Client: How does a small binder cover a patch of leucines and tryptophans while accommodating the charged side chains and exposed backbone around it? That is the problem at this mostly helical site on a bacterial DUF6922 domain-containing protein.

The target is: MKTRTKNLNLPLFFKPLFWSHDFSSLDPQRHKKTIIVNSINYGEWKHWIWIVKFYGGKEVKKMIEEIPKTEFRAPALKLISLLLGIEKLKYASRSDYLKSQTNI

The starting minibinder, of 82 residues, is: DPLYPEAYVLKLLAAIRAAMEEFAEIAKEGDPELVERAEEVGNKLQKIGLKGKFNKKDVDEFKRLLAEFKKLIEEIKAKIAQ

The two are predicted to dock like this:
Amino acid sequence: MKTRTKNLNLPLFFKPLFWSHDFSSLDPQRHKKTIIVNSINYGEWKHWIWIVKFYGGKEVKKMIEEIPKTEFRAPALKLISLLLGIEKLKYASRSDYLKSQTNI
Amino acid sequence: DPLYPEAYVLKLLAAIRAAMEEFAEIAKEGDPELVERAEEVGNKLQKIGLKGKFNKKDVDEFKRLLAEFKKLIEEIKAKIAQ
Repeated sequence: MKTRTKNLNLPLFFKPLFWSHDFSSLDPQRHKKTIIVNSINYGEWKHWIWIVKFYGGKEVKKMIEEIPKTEFRAPALKLISLLLGIEKLKYASRSDYLKSQTNI
Repeated sequence: DPLYPEAYVLKLLAAIRAAMEEFAEIAKEGDPELVERAEEVGNKLQKIGLKGKFNKKDVDEFKRLLAEFKKLIEEIKAKIAQ
């Protein structure tokens, strides 16, 4: 059978990642940030594949770049950034950021 | 157990990227049983990758799993072509 219309609801296998939420109320389009952050921090390979397929690799990269790094677990952020081809942020530290402001 | 240099580990992780992109493109059309097996291998690769620091056992297992992952991708592609 051909793929039908995309299920706009989050697949049930995501439920363990959102134990502190009302899972039935999570909407992939309205709660994109929460879903991406929790999937990266706590998800398995299938969760990572799903968010890339559903949102698109470019949109996931954009969200990772826009969301403060402190919201992510460092090992997970490093791994998914490498896998998505996100170039390492030039601001690896606060001092690097300050240097870029003075145009070194 | 001595750890490998970070630069070497990053090269290993980067080697998987093309295979992962290829898998993502074919997974929706691939044989479900083969796709499930490839996803299981991907989970194991991810778990090792999340360690961030690799000893010899981690490197050996990562290389073995990467070869298996690539082989499964080729099997999936071949079956799609049938």

Consultant: Every effect here comes from a computed assessment of a predicted interface, and neither structures nor rankings have experimental confirmation. Each candidate is compared with the parent, the best design so far.

Client: What does G49F do in the binder's second helix?

Consultant: It ranks far lower. The glycine just grazes target L79, and with phenylalanine the binder has no reliable placement. The helix probably lies too close to the target here to admit a ring.

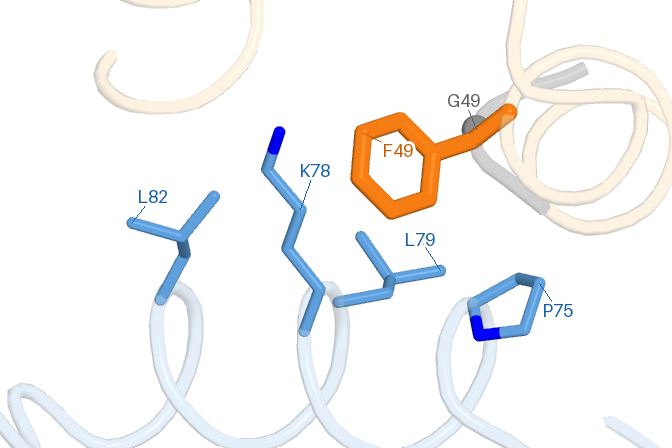
Binder swap G49F, with the old residue in gray, the new one in orange and target P75, K78, L79 and L82 in blue. In every panel, a dashed line is a polar contact in that particular model; the text goes by what most predictions agree on, which may be fewer bonds.

Client: And N43S, in the same helix?

Consultant: The ranking is about level, so the parent stays. Asparagine rests against target W45 and hydrogen bonds to its backbone, whereas serine hardly reaches it. That bond appears dispensable in this setting.

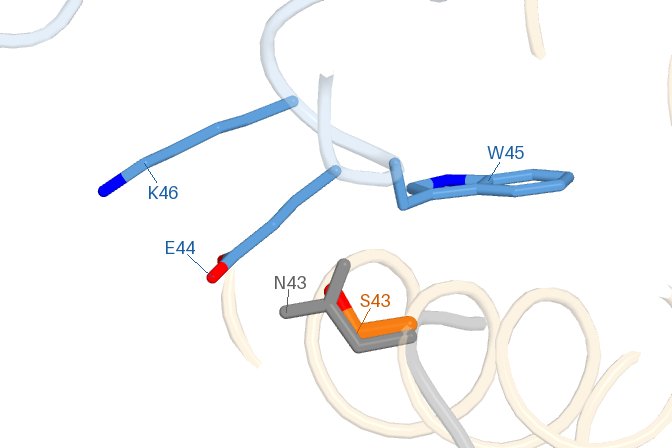
Binder swap N43S beside target E44, W45 and K46.

Client: What about reversing a charge with E36K?

Consultant: It makes little difference and is not kept. Neither side chain at this second-helix position holds a steady contact with the target, which may be why either charge serves.

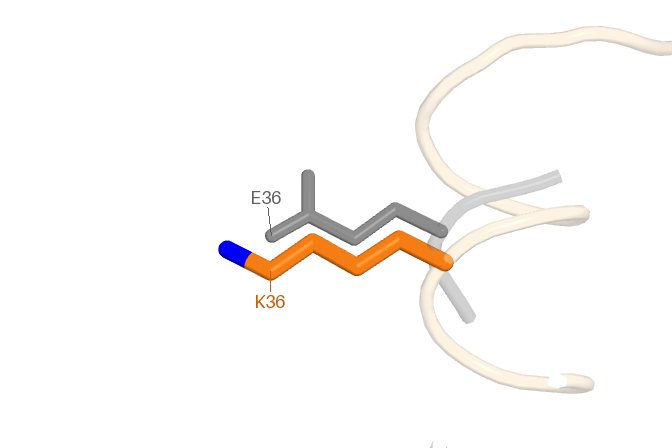
Binder swap E36K, with no target residue near enough to draw.

Client: How does Q46Y fare, also in the second helix?

Consultant: This candidate ranks lower. Glutamine hydrogen bonds to the backbone of target G43 and W45 while fitting against E44, W45 and W48. With tyrosine, the pose becomes uncertain. An amide offers a donor and an acceptor side by side, an arrangement that a bulky phenol probably cannot imitate.

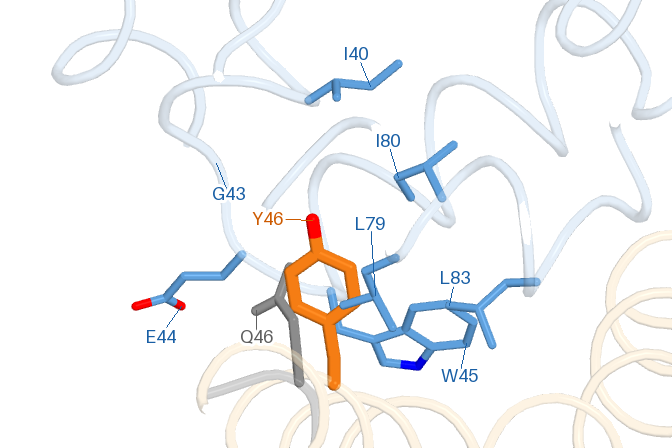
Binder swap Q46Y among target residues including G43, E44, W45 and L79.

Client: What happens a turn earlier, with G42W?

Consultant: It ranks far lower. Glycine makes only glancing contact with target W45, and the tryptophan version finds no dependable pose. A likely reading is that the absence of a side chain leaves room for the target's own ring.

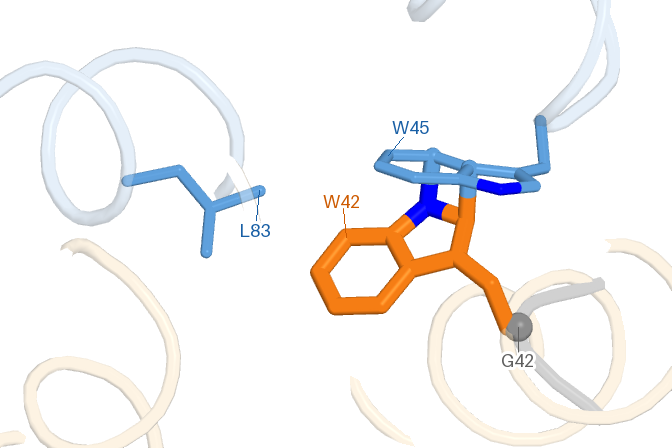
Binder swap G42W near target W45 and L83.

Client: And R17I, over in the first helix?

Consultant: That ranks lower. Arginine lies along target L83 and G85, where a helix ends, while isoleucine leaves the docking unresolved. A short, branched hydrocarbon may lack the reach or polarity that this spot suits.

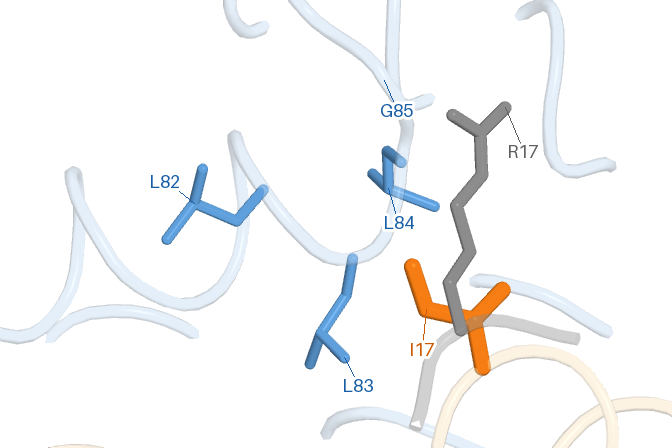
Binder swap R17I with target L82, L83, L84 and G85.

Client: How does Q46F compare with the parent?

Consultant: Far lower, and no trustworthy pose emerges. Phenylalanine's side chain cannot form glutamine's hydrogen bonds to the backbone of target G43 and W45. Together with tyrosine, it suggests that aromatic bulk is a poor substitute here, despite the neighboring target tryptophans.

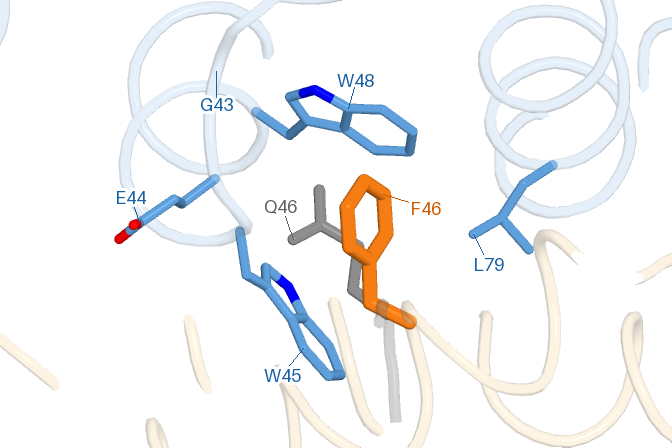
Binder swap Q46F with target G43, E44, W45, W48 and L79.

Client: What of A27V, in the first helix?

Consultant: It ranks higher and becomes the parent. Neither alanine nor valine touches the target steadily, although binder R17 gains a hydrogen bond to the backbone of target L82. Local contacts do not explain the gain, which may come from a shift in the binder's own packing.

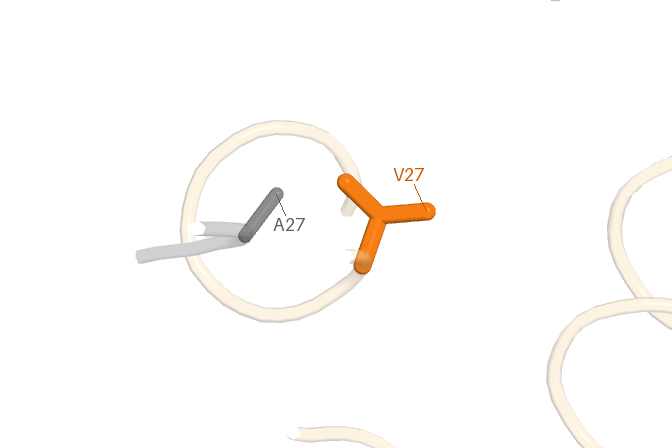
Binder swap A27V, with no target residue in drawing range.

Client: And L13I, earlier in that helix?

Consultant: This ranks higher too, and is carried forward with A27V. Both isomers sit against target L79 and L82. Elsewhere, binder A24 now meets target I49, and binder L50 meets target P75. Moving the branch point may seat the binder better while preserving the hydrophobic match.

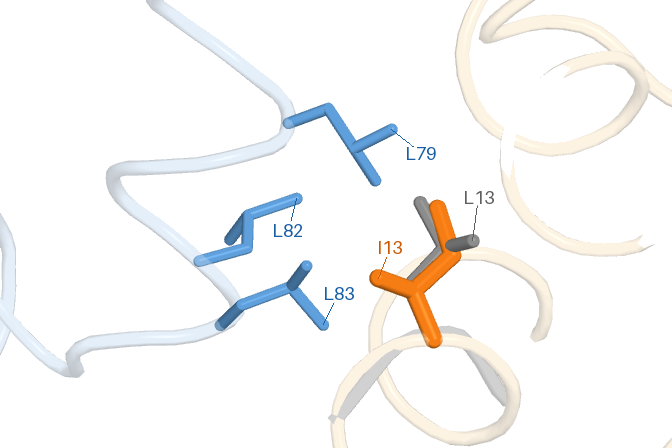
Binder swap L13I by target L79, L82 and L83, with the old binder laid onto the new pose.

Client: What does R17M do on this parent?

Consultant: The candidate ranks far lower. Methionine keeps the contact with target L83 but loses the hydrogen bond to the L82 backbone, and binder A24 parts from target I49. Since isoleucine also falls short, arginine's polar tip seems to matter, plausibly because helix ends expose carbonyl oxygens.

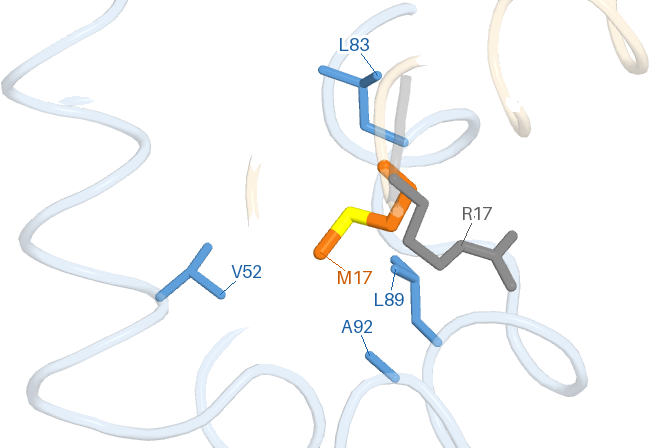
Binder swap R17M with target V52, L83, L89 and A92, the old binder overlaid on the new pose.

Client: Back in the second helix, how about N43F?

Consultant: It ranks lower. Phenylalanine still leans on target E44 but gives up the bond to the W45 backbone, while binder E39 picks up target K46. Serine loses that bond at no evident cost in the starting design, so the ring's size or greasiness beside a charged residue is the likelier problem.

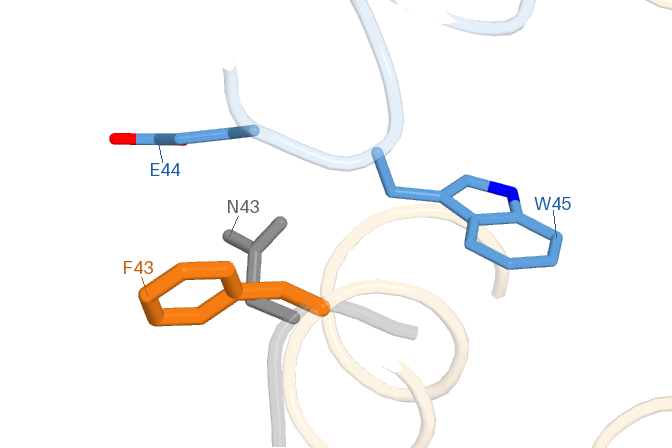
Binder swap N43F next to target E44 and W45.

Client: Where does L10W land, early in the first helix?

Consultant: Lower than the parent. Leucine touches target L82, and tryptophan reaches both L82 and K78. The contacts offer no clear reason for the drop, though the large ring may fit awkwardly.

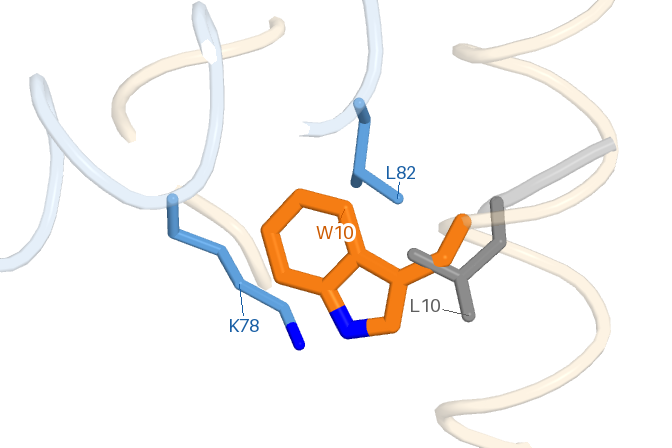
Binder swap L10W alongside target K78 and L82.

Client: And E39N, in the second helix?

Consultant: That ranks higher and joins the parent. Glutamate only brushes target W45 and K46, whereas asparagine settles against K46, and binder R17 adds target L84. Some contacts go, including the salt bridge from binder E6 to target K78. A compact, neutral amide may simply fit better, even though glutamate might seem the natural partner for lysine.

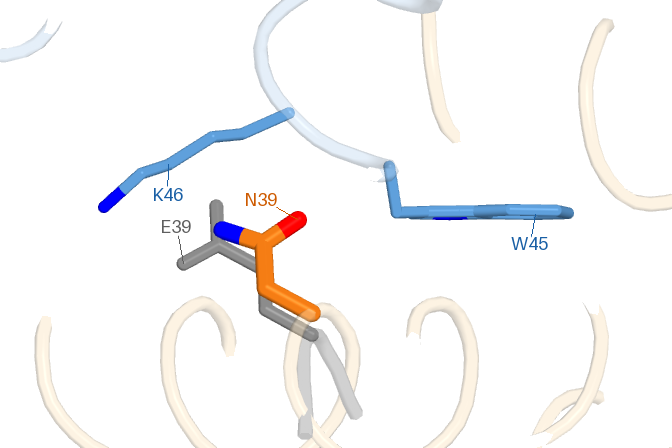
Binder swap E39N facing target W45 and K46.

Client: What if that position changes again, with N39W?

Consultant: It ranks far lower, so asparagine stays. Tryptophan spreads over target W45, K46 and I49, and the E6 salt bridge returns. However, binder R17 loses its bond to target L82, binder E25 its salt bridge to target K53, and binder F69 its contact with target W45. The ring may win its local packing by displacing the rest of the interface.

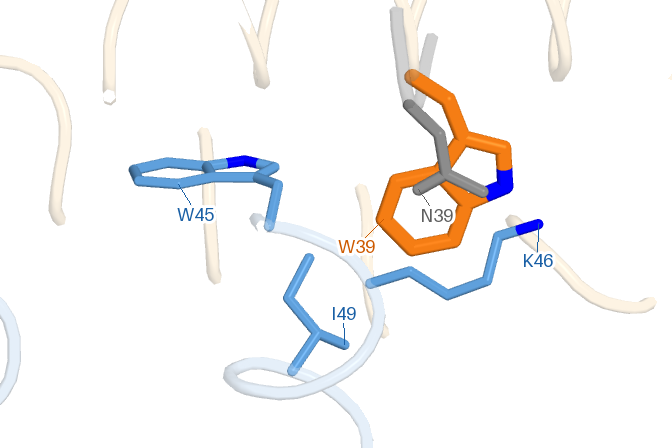
Binder swap N39W with target W45, K46 and I49.

Client: How does I16K do, in the first helix?

Consultant: It comes out far lower. Isoleucine rests on target L83, and lysine touches both L83 and W45. Several contacts return elsewhere, though binder L50 leaves target P75. The probable cost is burying a charge between nonpolar side chains, away from water.

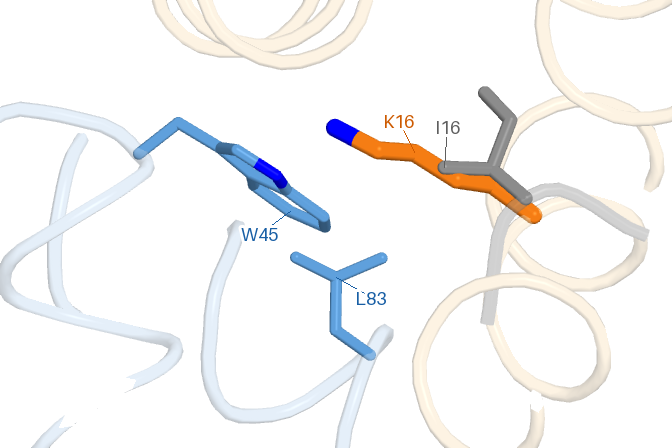
Binder swap I16K near target W45 and L83.

Client: And G52S, in the loop after the second helix?

Consultant: The rank is essentially unchanged, and the parent stands. Glycine skims target K78, while serine has no lasting target contact. Binder R17 also loses its bond to target L82, so that bond alone probably does not account for arginine's advantage.

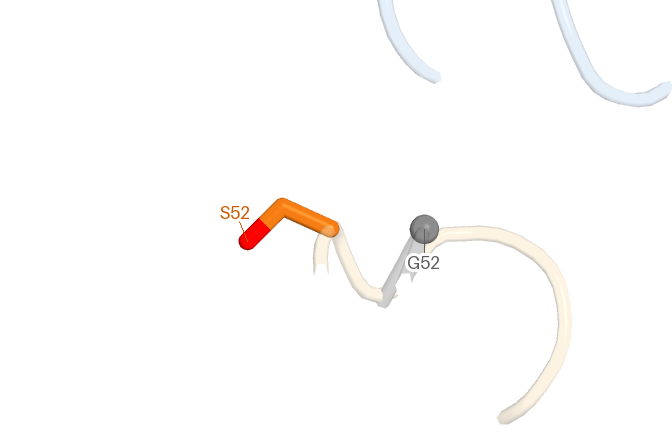
Binder swap G52S, with no target residue close enough to show.

Client: What about A24V, in the first helix?

Consultant: It ranks higher and is kept. Alanine scarcely reaches target I49 and K53, but valine nestles against I49, V52 and K53, and its backbone hydrogen bonds to K53. Binder V27 now meets target I49, and the salt bridge from binder E6 to target K78 returns, although that from binder E25 to target K53 goes. The two added methyl groups seem to fill a shallow hydrophobic gap.

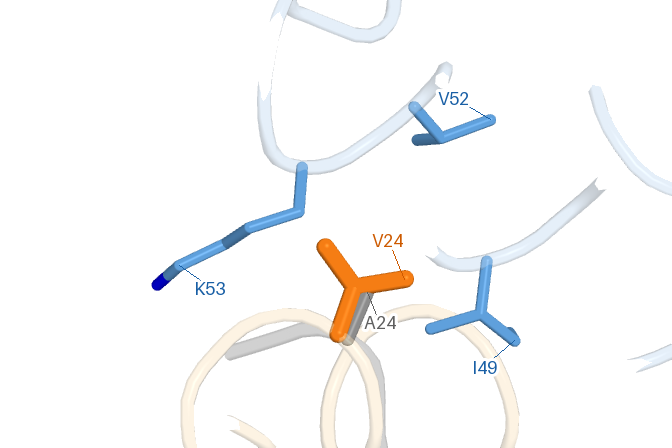
Binder swap A24V by target I49, V52 and K53, with the old binder superposed on the new pose.

Client: Which design is best overall?

Consultant: The one combining L13I, A24V, A27V and E39N. It ranks far higher than the start, and its interface is predicted with confidence.

Its sequence is: DPLYPEAYVLKLIAAIRAAMEEFVEIVKEGDPELVERANEVGNKLQKIGLKGKFNKKDVDEFKRLLAEFKKLIEEIKAKIAQ

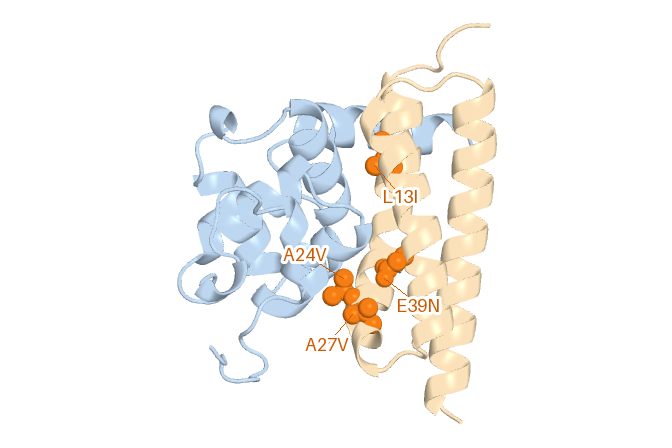
The final complex, with the target pale blue, the binder pale orange and side chains that differ from the start as orange spheres.

Client: So what does this target want from a binder?

Consultant: The predictions favor a first helix with a hydrophobic face of mostly moderate-sized side chains. Binder L10, I13 and I16 cover target L79, L82 and L83, and binder M20 spans target W45, I49 and L83. Binder F23, V24 and V27 extend that face around target I49. Beyond that helix, binder L50 covers target P75, A76 and L79, and binder F69 meets target W45.

Polar groups are favored where the target offers backbone or charge: glutamine at binder 46 for the backbone of target G43 and W45, arginine at binder 17 for the helix end near target L82, and asparagine at binder 39 beside target K46. Binder 43 suits a small polar residue, while the swaps at 36 and 52 matter little.

The predictions disfavor large rings in place of binder G42 and G49, the aromatics tried at 10, 39, 43 and 46, a positive charge at 16, and nonpolar replacements for R17. Added bulk pays here in small steps, as with alanine to valine, and touching more of the target does not by itself raise a design's rank.